The target is anaphase-promoting complex (cyclosome) subunit 3 from Leptospira interrogans.

Target sequence: MSDKDKNKKFSSAKRRILQEINKENFLFALTLIDREISSGNEDPELYYNFAICCARTDNYKKCVSILEELLEKFPRFGERENSILMIVYALIQNKEYSKALDKCEERLKFQVDDLKILSMKAFALEKSGKVEEAIEIHKRILRLRPDYKNSLNSLGYLLLNQKNLIRKNGSWPLIV

Starting minibinder sequence: MKWLDKIFSDEGLPIEHIKVNRKPYKYLKKNPELLKEAIEIFKEELGLDDWTEEELEELVKKMLGVP

The predicted pose of the binder on its target:
């Protein structure tokens, strides 16, 4: 198979994998990805899509491992920002809140007002029992973007739960 | 990736808070004493002593009325 034919085949397979991911057919996308890896495809975007499918199939440890290696080998990879978001997301989903917080702080050194990262940091702080710190981050987010829906909702929940007006699951008490 | 943009929109993480707080403002409108209590909590905790009742209720609507 010529180099031109290999590149055409890899480009077609990449397009098909993206189509299946967009359809949310993650298990099938994983079979296509496995076939590409076995064929010697070393494209960093293939591994990025592998990590997406891992996250979408609850394999958060694999998602983090793939992305950390990808970012180390390809520090200028074009999806670096989304890869960092996905690492933090996967750590939170795997209940590794301390590691998620470390990753948030690492990112915030370079983008101090990354609202998505700040929001995930606040959530990890909340789950770690540091509710007052989470409240302060949501207040900071709202000073930067007053219509940020996540922080409006989260701040309202946290303040009312702190005062026992709503239950931990967000439901309202019965009125007698 | 469009998936990440969808998940990490300004609606936040698609995990707990979005699922739990769907339309609590509608419940507060039907229970005026709870609405008043929520307003007082936000007023105290956010330092909004000089806000009108209309401004405070609109804030409550924004914080609790939309998932």
């Amino acid at each position: 198979m010529s180099d031109k034919d290999k590149n055409k085949k890899f480009s077609s397979a990449k397009r098909r994998i993206l189509q299946e991911i967009n359809k949310e057919n993650f298990l099938f996308a994983l079979t296509l990805i496995d076939r590409e890896i076995s064929s010697g495809n070393e494209d960093p975007e293939l591994y990025y899509n592998f990590a997406i499918c891992c996250a979408r199939t609850d394999n958060y440890k694999k998602c983090v491992s793939i992305l950390e290696e990808l970012l180390e080998k390809f520090p200028r990879f074009g999806e670096r920002e989304n890869s960092i978001l996905m690492i933090v997301y996967a750590l939170i989903q795997n209940k590794e809140y301390s590691k998620a917080l470390d990753k948030c702080e690492e990112r915030l050194k370079f983008q101090v007002d990354d609202l998505k990262i700040l929001s995930m940091k606040a959530f990890a702080l909340e789950k770690s029992g540091k509710v007052e710190e989470a409240i302060e981050i949501h207040k900071r987010i709202l000073r930067l973007r007053p219509d940020y829906k996540n922080s409006l909702n989260s701040l309202g929940y946290l303040l009312l739960n702190q005062k026992n007006l709503i239950r931990k699951n967000g439901s309202w008490p019965l009125i007698v | 990736m469009k998936w990440l943009d969808k998940i990490f929109s300004d609606e936040g993480l698609p995990i707990e808070h979005i699922k739990v707080n769907r339309k609590p403002y509608k419940y507060l409108k039907k229970n005026p004493e709870l609405l008043k209590e929520a307003i007082e909590i936000f007023k105290e905790e956010l330092g909004l002593d000089d806000w009108t009742e209309e401004e405070l209720e609109e804030l409550v609507k924004k914080m609790l009325g939309v998932p």

All structures and outcomes here are computed predictions, and none has been confirmed by experiment.

Relative to the starting design, our first reference, would the binder mutations P24->I and A38->V be expected to raise or lower binding?

Prediction: Raise it, most likely, and by a lot. In helix 2, P24 rests against target W172, whereas I24 meets target L160, I166 and L174. In helix 3, V38 settles against target L160, which alanine only grazes. Larger aliphatic side chains probably fill this hydrophobic patch better, though neither mutation can be credited alone. This mutant becomes the reference.

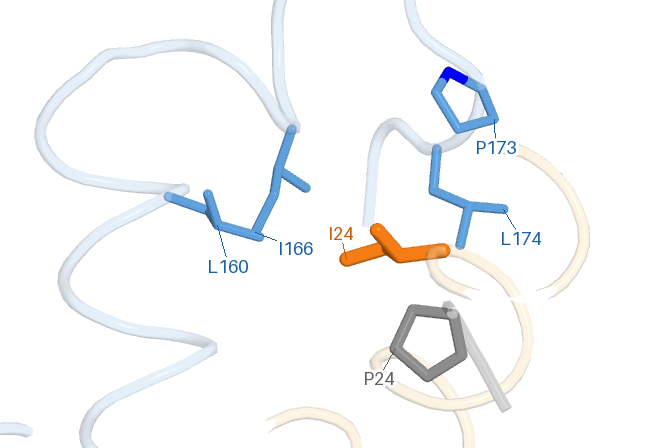
P24->I near target L160, I166 and L174, with the old binder overlaid on the new pose, the old side chain gray, the new one orange and target residues blue. The close-ups each come from a single predicted structure, whose polar contacts are dashed; the discussion ignores those that don't recur across predictions.

Does N21->Q with L28->M favour binding or disfavour it?

Prediction: Strongly disfavours it. Both positions lie in helix 2. Q21 keeps the hydrogen bond to the backbone of target N153 and touches target Y157, while neither side chain at 28 holds a lasting contact. However, binder H17, V20 and I24 lose their links to target E126, Y157 and L160, respectively, suggesting a shift around the helix. The reference stays.

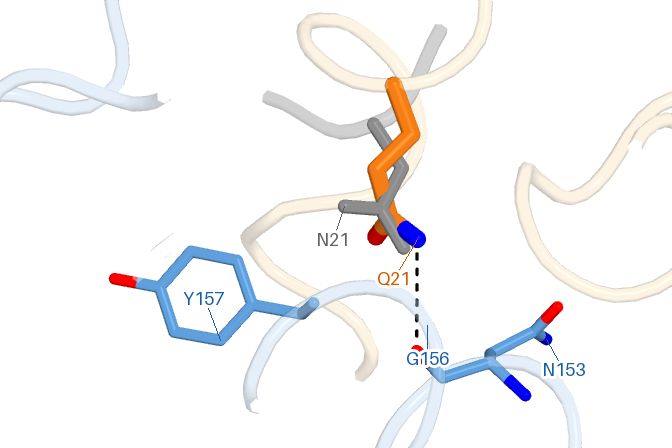
N21->Q beside target N153, G156 and Y157.

For binding, is the mutant with I7->V and L34->I an upgrade or a downgrade?

Prediction: Neither; a sideways move. In helix 1, the smaller V7 still reaches target Y89, which binder F8 now touches too. In helix 3, I34 gives up leucine's contact with target W172, so that contact may contribute little. Neither mutation is kept.

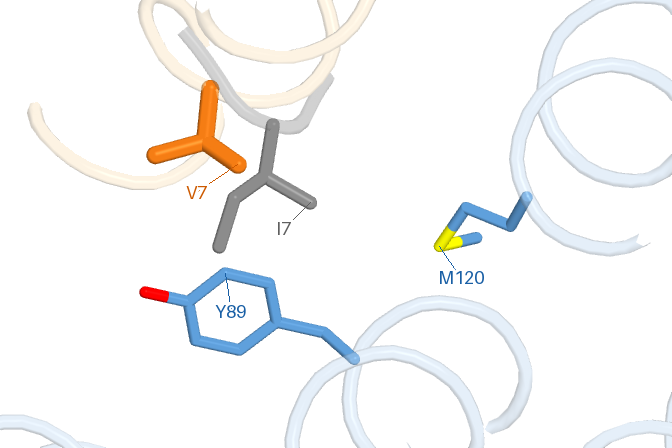
I7->V beside target Y89 and M120.

Might the mutant with W3->E and I7->N be expected to bind more poorly?

Prediction: No; binding should be similar. Binder W3 lies against target A55, R56 and Y89; E3 instead meets target I52 and forms a backbone hydrogen bond with R56. N7 lets go of target Y89, while binder L4 gains target M86. Helix 1 seems able to accommodate these polar residues by adjusting its contacts. The reference is unchanged.

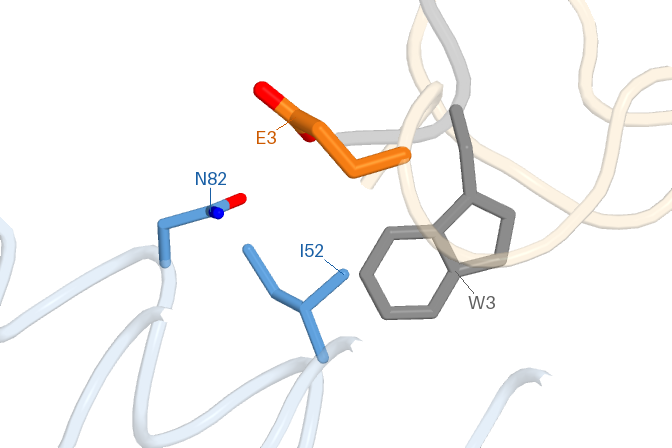
W3->E near target I52 and N82, with the old binder overlaid on the new pose.

Give a verdict on I18->L with Y27->F: tighter, looser, or same binding?

Prediction: About the same. In helix 2, either side chain at 18 only brushes target N153. Without its hydroxyl, the ring at 27 moves from target W172 to P173 and L174, and binder L28 picks up W172. This looks like an even trade of nonpolar contacts, and the mutant is set aside.

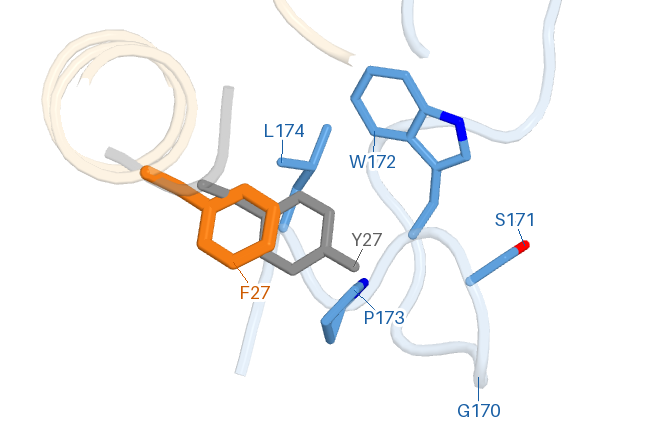
Y27->F beside target W172, P173 and L174.

What effect should L4->V with M63->Q have on complex formation?

Prediction: Complex formation is disfavoured. In helix 1, V4 retains target I52 and adds N82. In helix 4, M63 lies across target L152, L155 and G156, but glutamine loses L155. A polar amide plausibly suits this leucine-lined surface poorly, although V4 may share the blame. The reference stands.

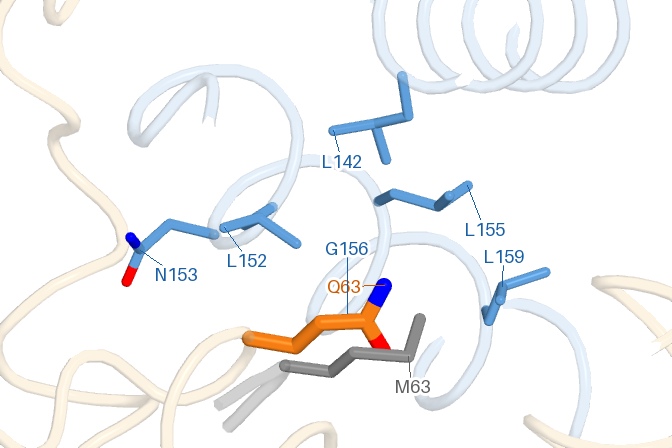
M63->Q beside target L152, L155 and G156.

Relative to the reference, would L34->S with E37->P be expected to raise or lower binding?

Prediction: Neither; binding would likely be unchanged. S34 loses target W172, while P37 meets target V176 in place of glutamate's faint contact with L165. Proline often disrupts helices, but this part of helix 3 appears tolerant, and the W172 contact again looks dispensable. Neither mutation is carried forward.

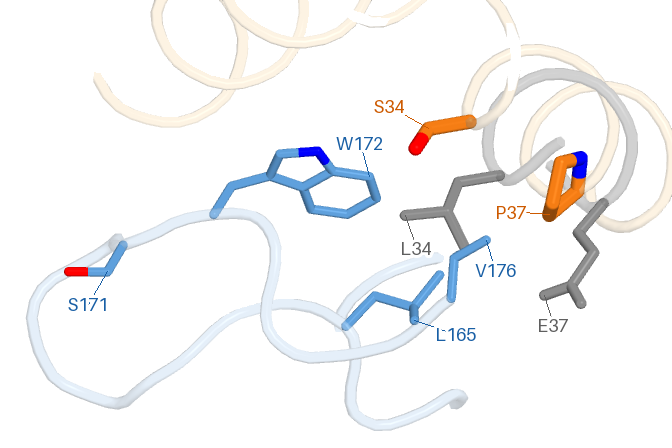
L34->S and E37->P near target L165, W172 and V176.

Does I15->Y with Y27->F favour binding or disfavour it?

Prediction: Favours it. The binder's loop residue I15 touches target K149 and N153. Tyrosine spreads over target E126, N153, S154 and Y157, and replaces binder H17 as a hydrogen-bond partner of E126. Nearby, binder D10 gains a salt bridge to target K116, and the loop adds backbone hydrogen bonds with target R145 and N150. F27 contacts target W172 and P173. Since Y27->F made no clear difference alongside I18->L, tyrosine's broad ring and hydroxyl at 15 are the likelier cause. Both mutations enter the reference.

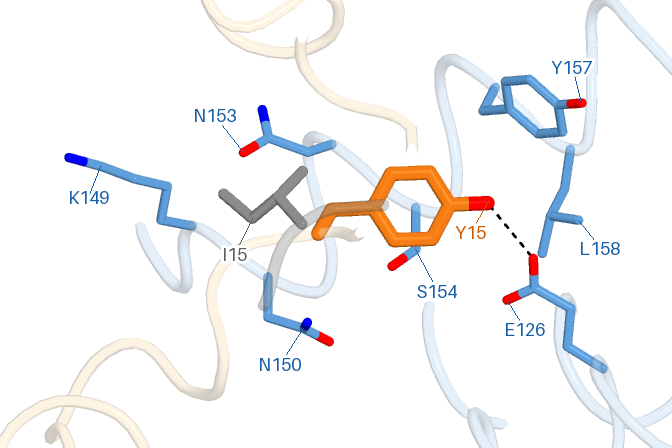
I15->Y among target E126, N153, S154 and Y157.

For binding, is the mutant with L13->P and E16->V an upgrade or a downgrade?

Prediction: A downgrade. In the binder's loop, L13 nestles against target Y89 and M120 and makes a backbone hydrogen bond with N150. Proline, which has no backbone NH, merely skims N150. V16 escapes the like charge of target E126 and touches F123, but forfeits the salt bridge to K127. The losses apparently outweigh that relief, and the reference stays.

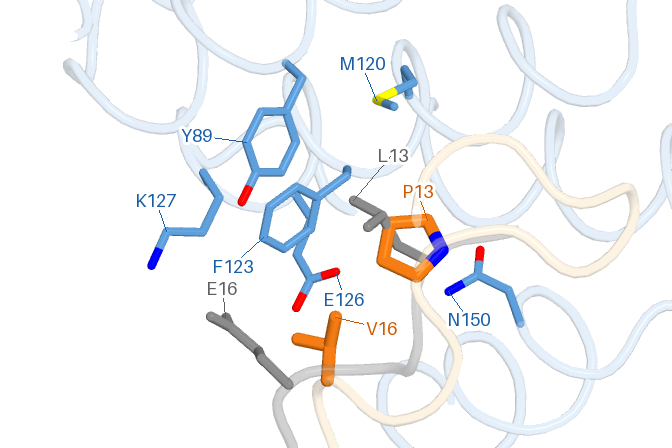
L13->P and E16->V near target Y89, M120, F123, K127 and N150.

Might the mutant with L13->R and E37->D be expected to bind more poorly?

Prediction: Yes, poorer binding is expected. R13 keeps none of leucine's contacts, while D37 loses only glancing ones with target L165 and W172. Because position 37 accepted proline earlier, the likelier problem is charged arginine at a site suited to a hydrophobic side chain. Neither mutation is kept.

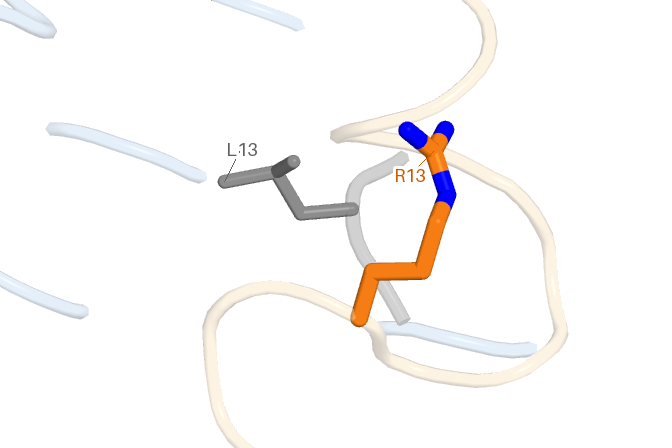
L13->R, with the old binder overlaid on the new pose and no target residue near enough to draw.

Give a verdict on V38->Q with G65->R: tighter, looser, or same binding?

Prediction: Looser. Q38 touches target L165 instead of L160. In the binder's tail, G65 grazes target N153, and arginine finds no stable partner. Removing valine from the hydrophobic patch is a plausible cause, though glycine's flexibility may also matter. The reference holds.

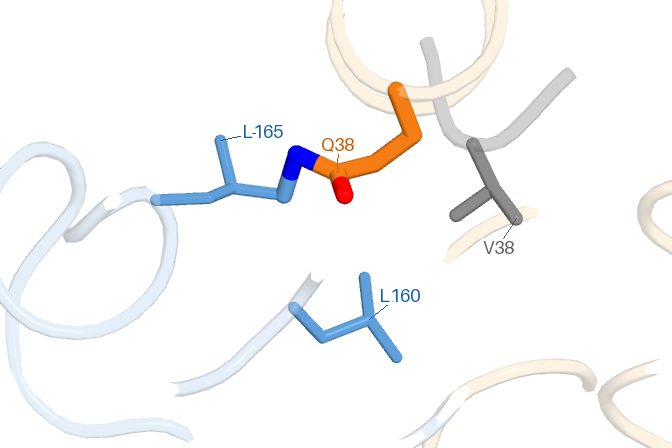
V38->Q beside target L160 and L165.

What effect should L46->S with L59->A have on complex formation?

Prediction: Complex formation is disfavoured. In helix 3, L46 leans on target K139, which serine scarcely reaches. In helix 4, A59 loses leucine's light touch on target L152. Trimming both leucines probably thins the interface and may also loosen the binder's own core. The mutant is dropped.

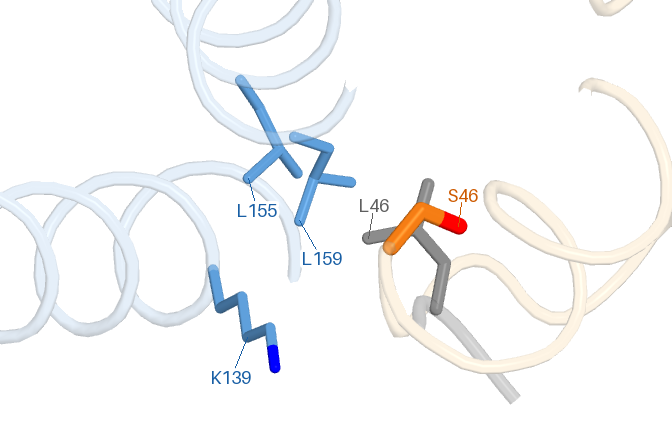
L46->S near target K139, L155 and L159.

Relative to the reference, would E45->D with L64->V be expected to raise or lower binding?

Prediction: Lower it, most likely, and sharply. In helix 3, the shorter D45 keeps its backbone hydrogen bond with target K139, but its salt bridge moves from K139 to K163. In helix 4, L64 sits against target G156, while valine hardly reaches it. Both positions may need their length, and valine also suits helices less well. The reference is retained.

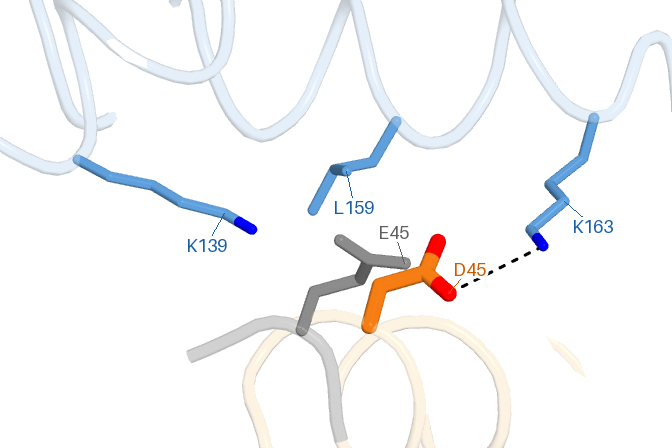
E45->D beside target K139, L159 and K163.

Does I7->F with L34->F favour binding or disfavour it?

Prediction: Disfavours it. F7 still meets target Y89 and F34 still meets target W172, so their own contacts do not explain the result. Elsewhere, binder L13 loses Y89 and binder G12 loses its backbone hydrogen bond with target Y148. Since both positions tolerated other substitutions, the bulky rings may crowd their neighbours. Neither is kept.

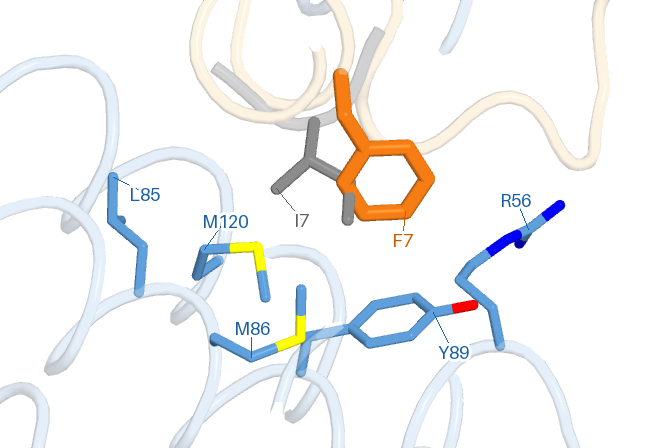
I7->F near target L85, M86, Y89 and M120.

For binding, is the mutant with N21->F and K23->V an upgrade or a downgrade?

Prediction: A large downgrade. In helix 2, F21 lies against target N153, G156 and Y157, but cannot make asparagine's hydrogen bond to the N153 backbone. Position 23 has no lasting target contact either way. Binder D10 and E11 also lose backbone hydrogen bonds with target R145 and N150. The earlier Q21 mutant kept the N153 bond yet also fared badly, so size may matter here as well as polarity. The reference stays.

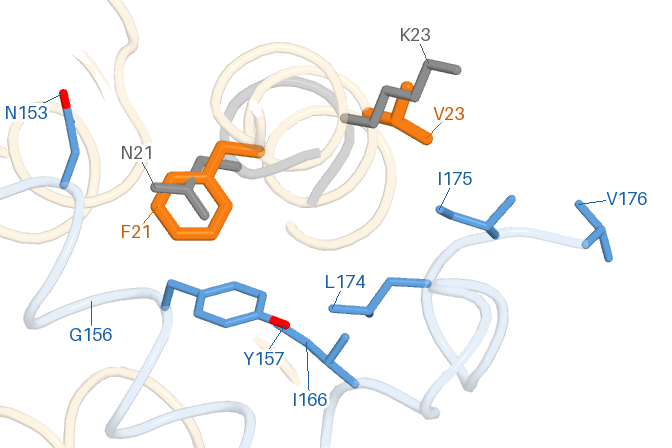
N21->F and K23->V near target N153, G156 and Y157.

The best design overall carries I15->Y, P24->I, Y27->F and A38->V. It is predicted to bind far better than the start, with a confidently modelled interface.

Final sequence: MKWLDKIFSDEGLPYEHIKVNRKIYKFLKKNPELLKEVIEIFKEELGLDDWTEEELEELVKKMLGVP

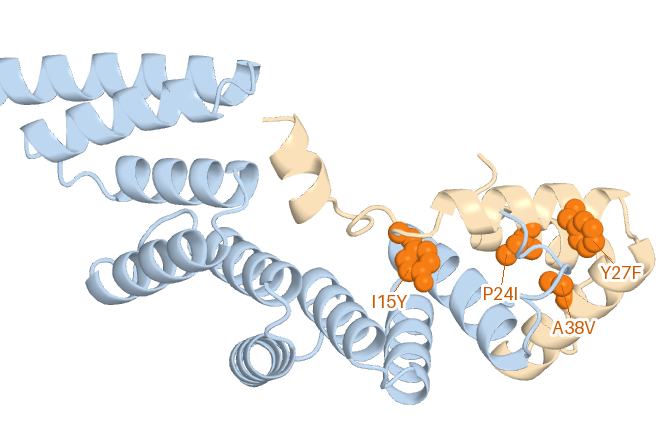
The final complex, with the target pale blue, the binder pale orange and side chains that differ from the start as orange spheres.

Because the mutations came in pairs, the preferences of single positions are inferences. The predictions favour branched hydrophobic side chains at binder positions 24 and 38, covering target L160, and tyrosine at 15, reaching target E126 and Y157. They also favour keeping leucine at 13 against target Y89 and M120, and a compact asparagine at 21 bonded to the target's N153 backbone. Along the target surface formed by K139 and L152 to L159, they prefer the longer acid at binder position 45 and full-sized nonpolar side chains at 46, 63 and 64.

Binder positions 3, 7, 18, 27, 34 and 37 appear more forgiving, although phenylalanine at both 7 and 34 is disfavoured. The predictions argue against proline or arginine at 13, larger residues at 21, polar replacements at 38, 46 or 63, and shortening 45 and 64 together.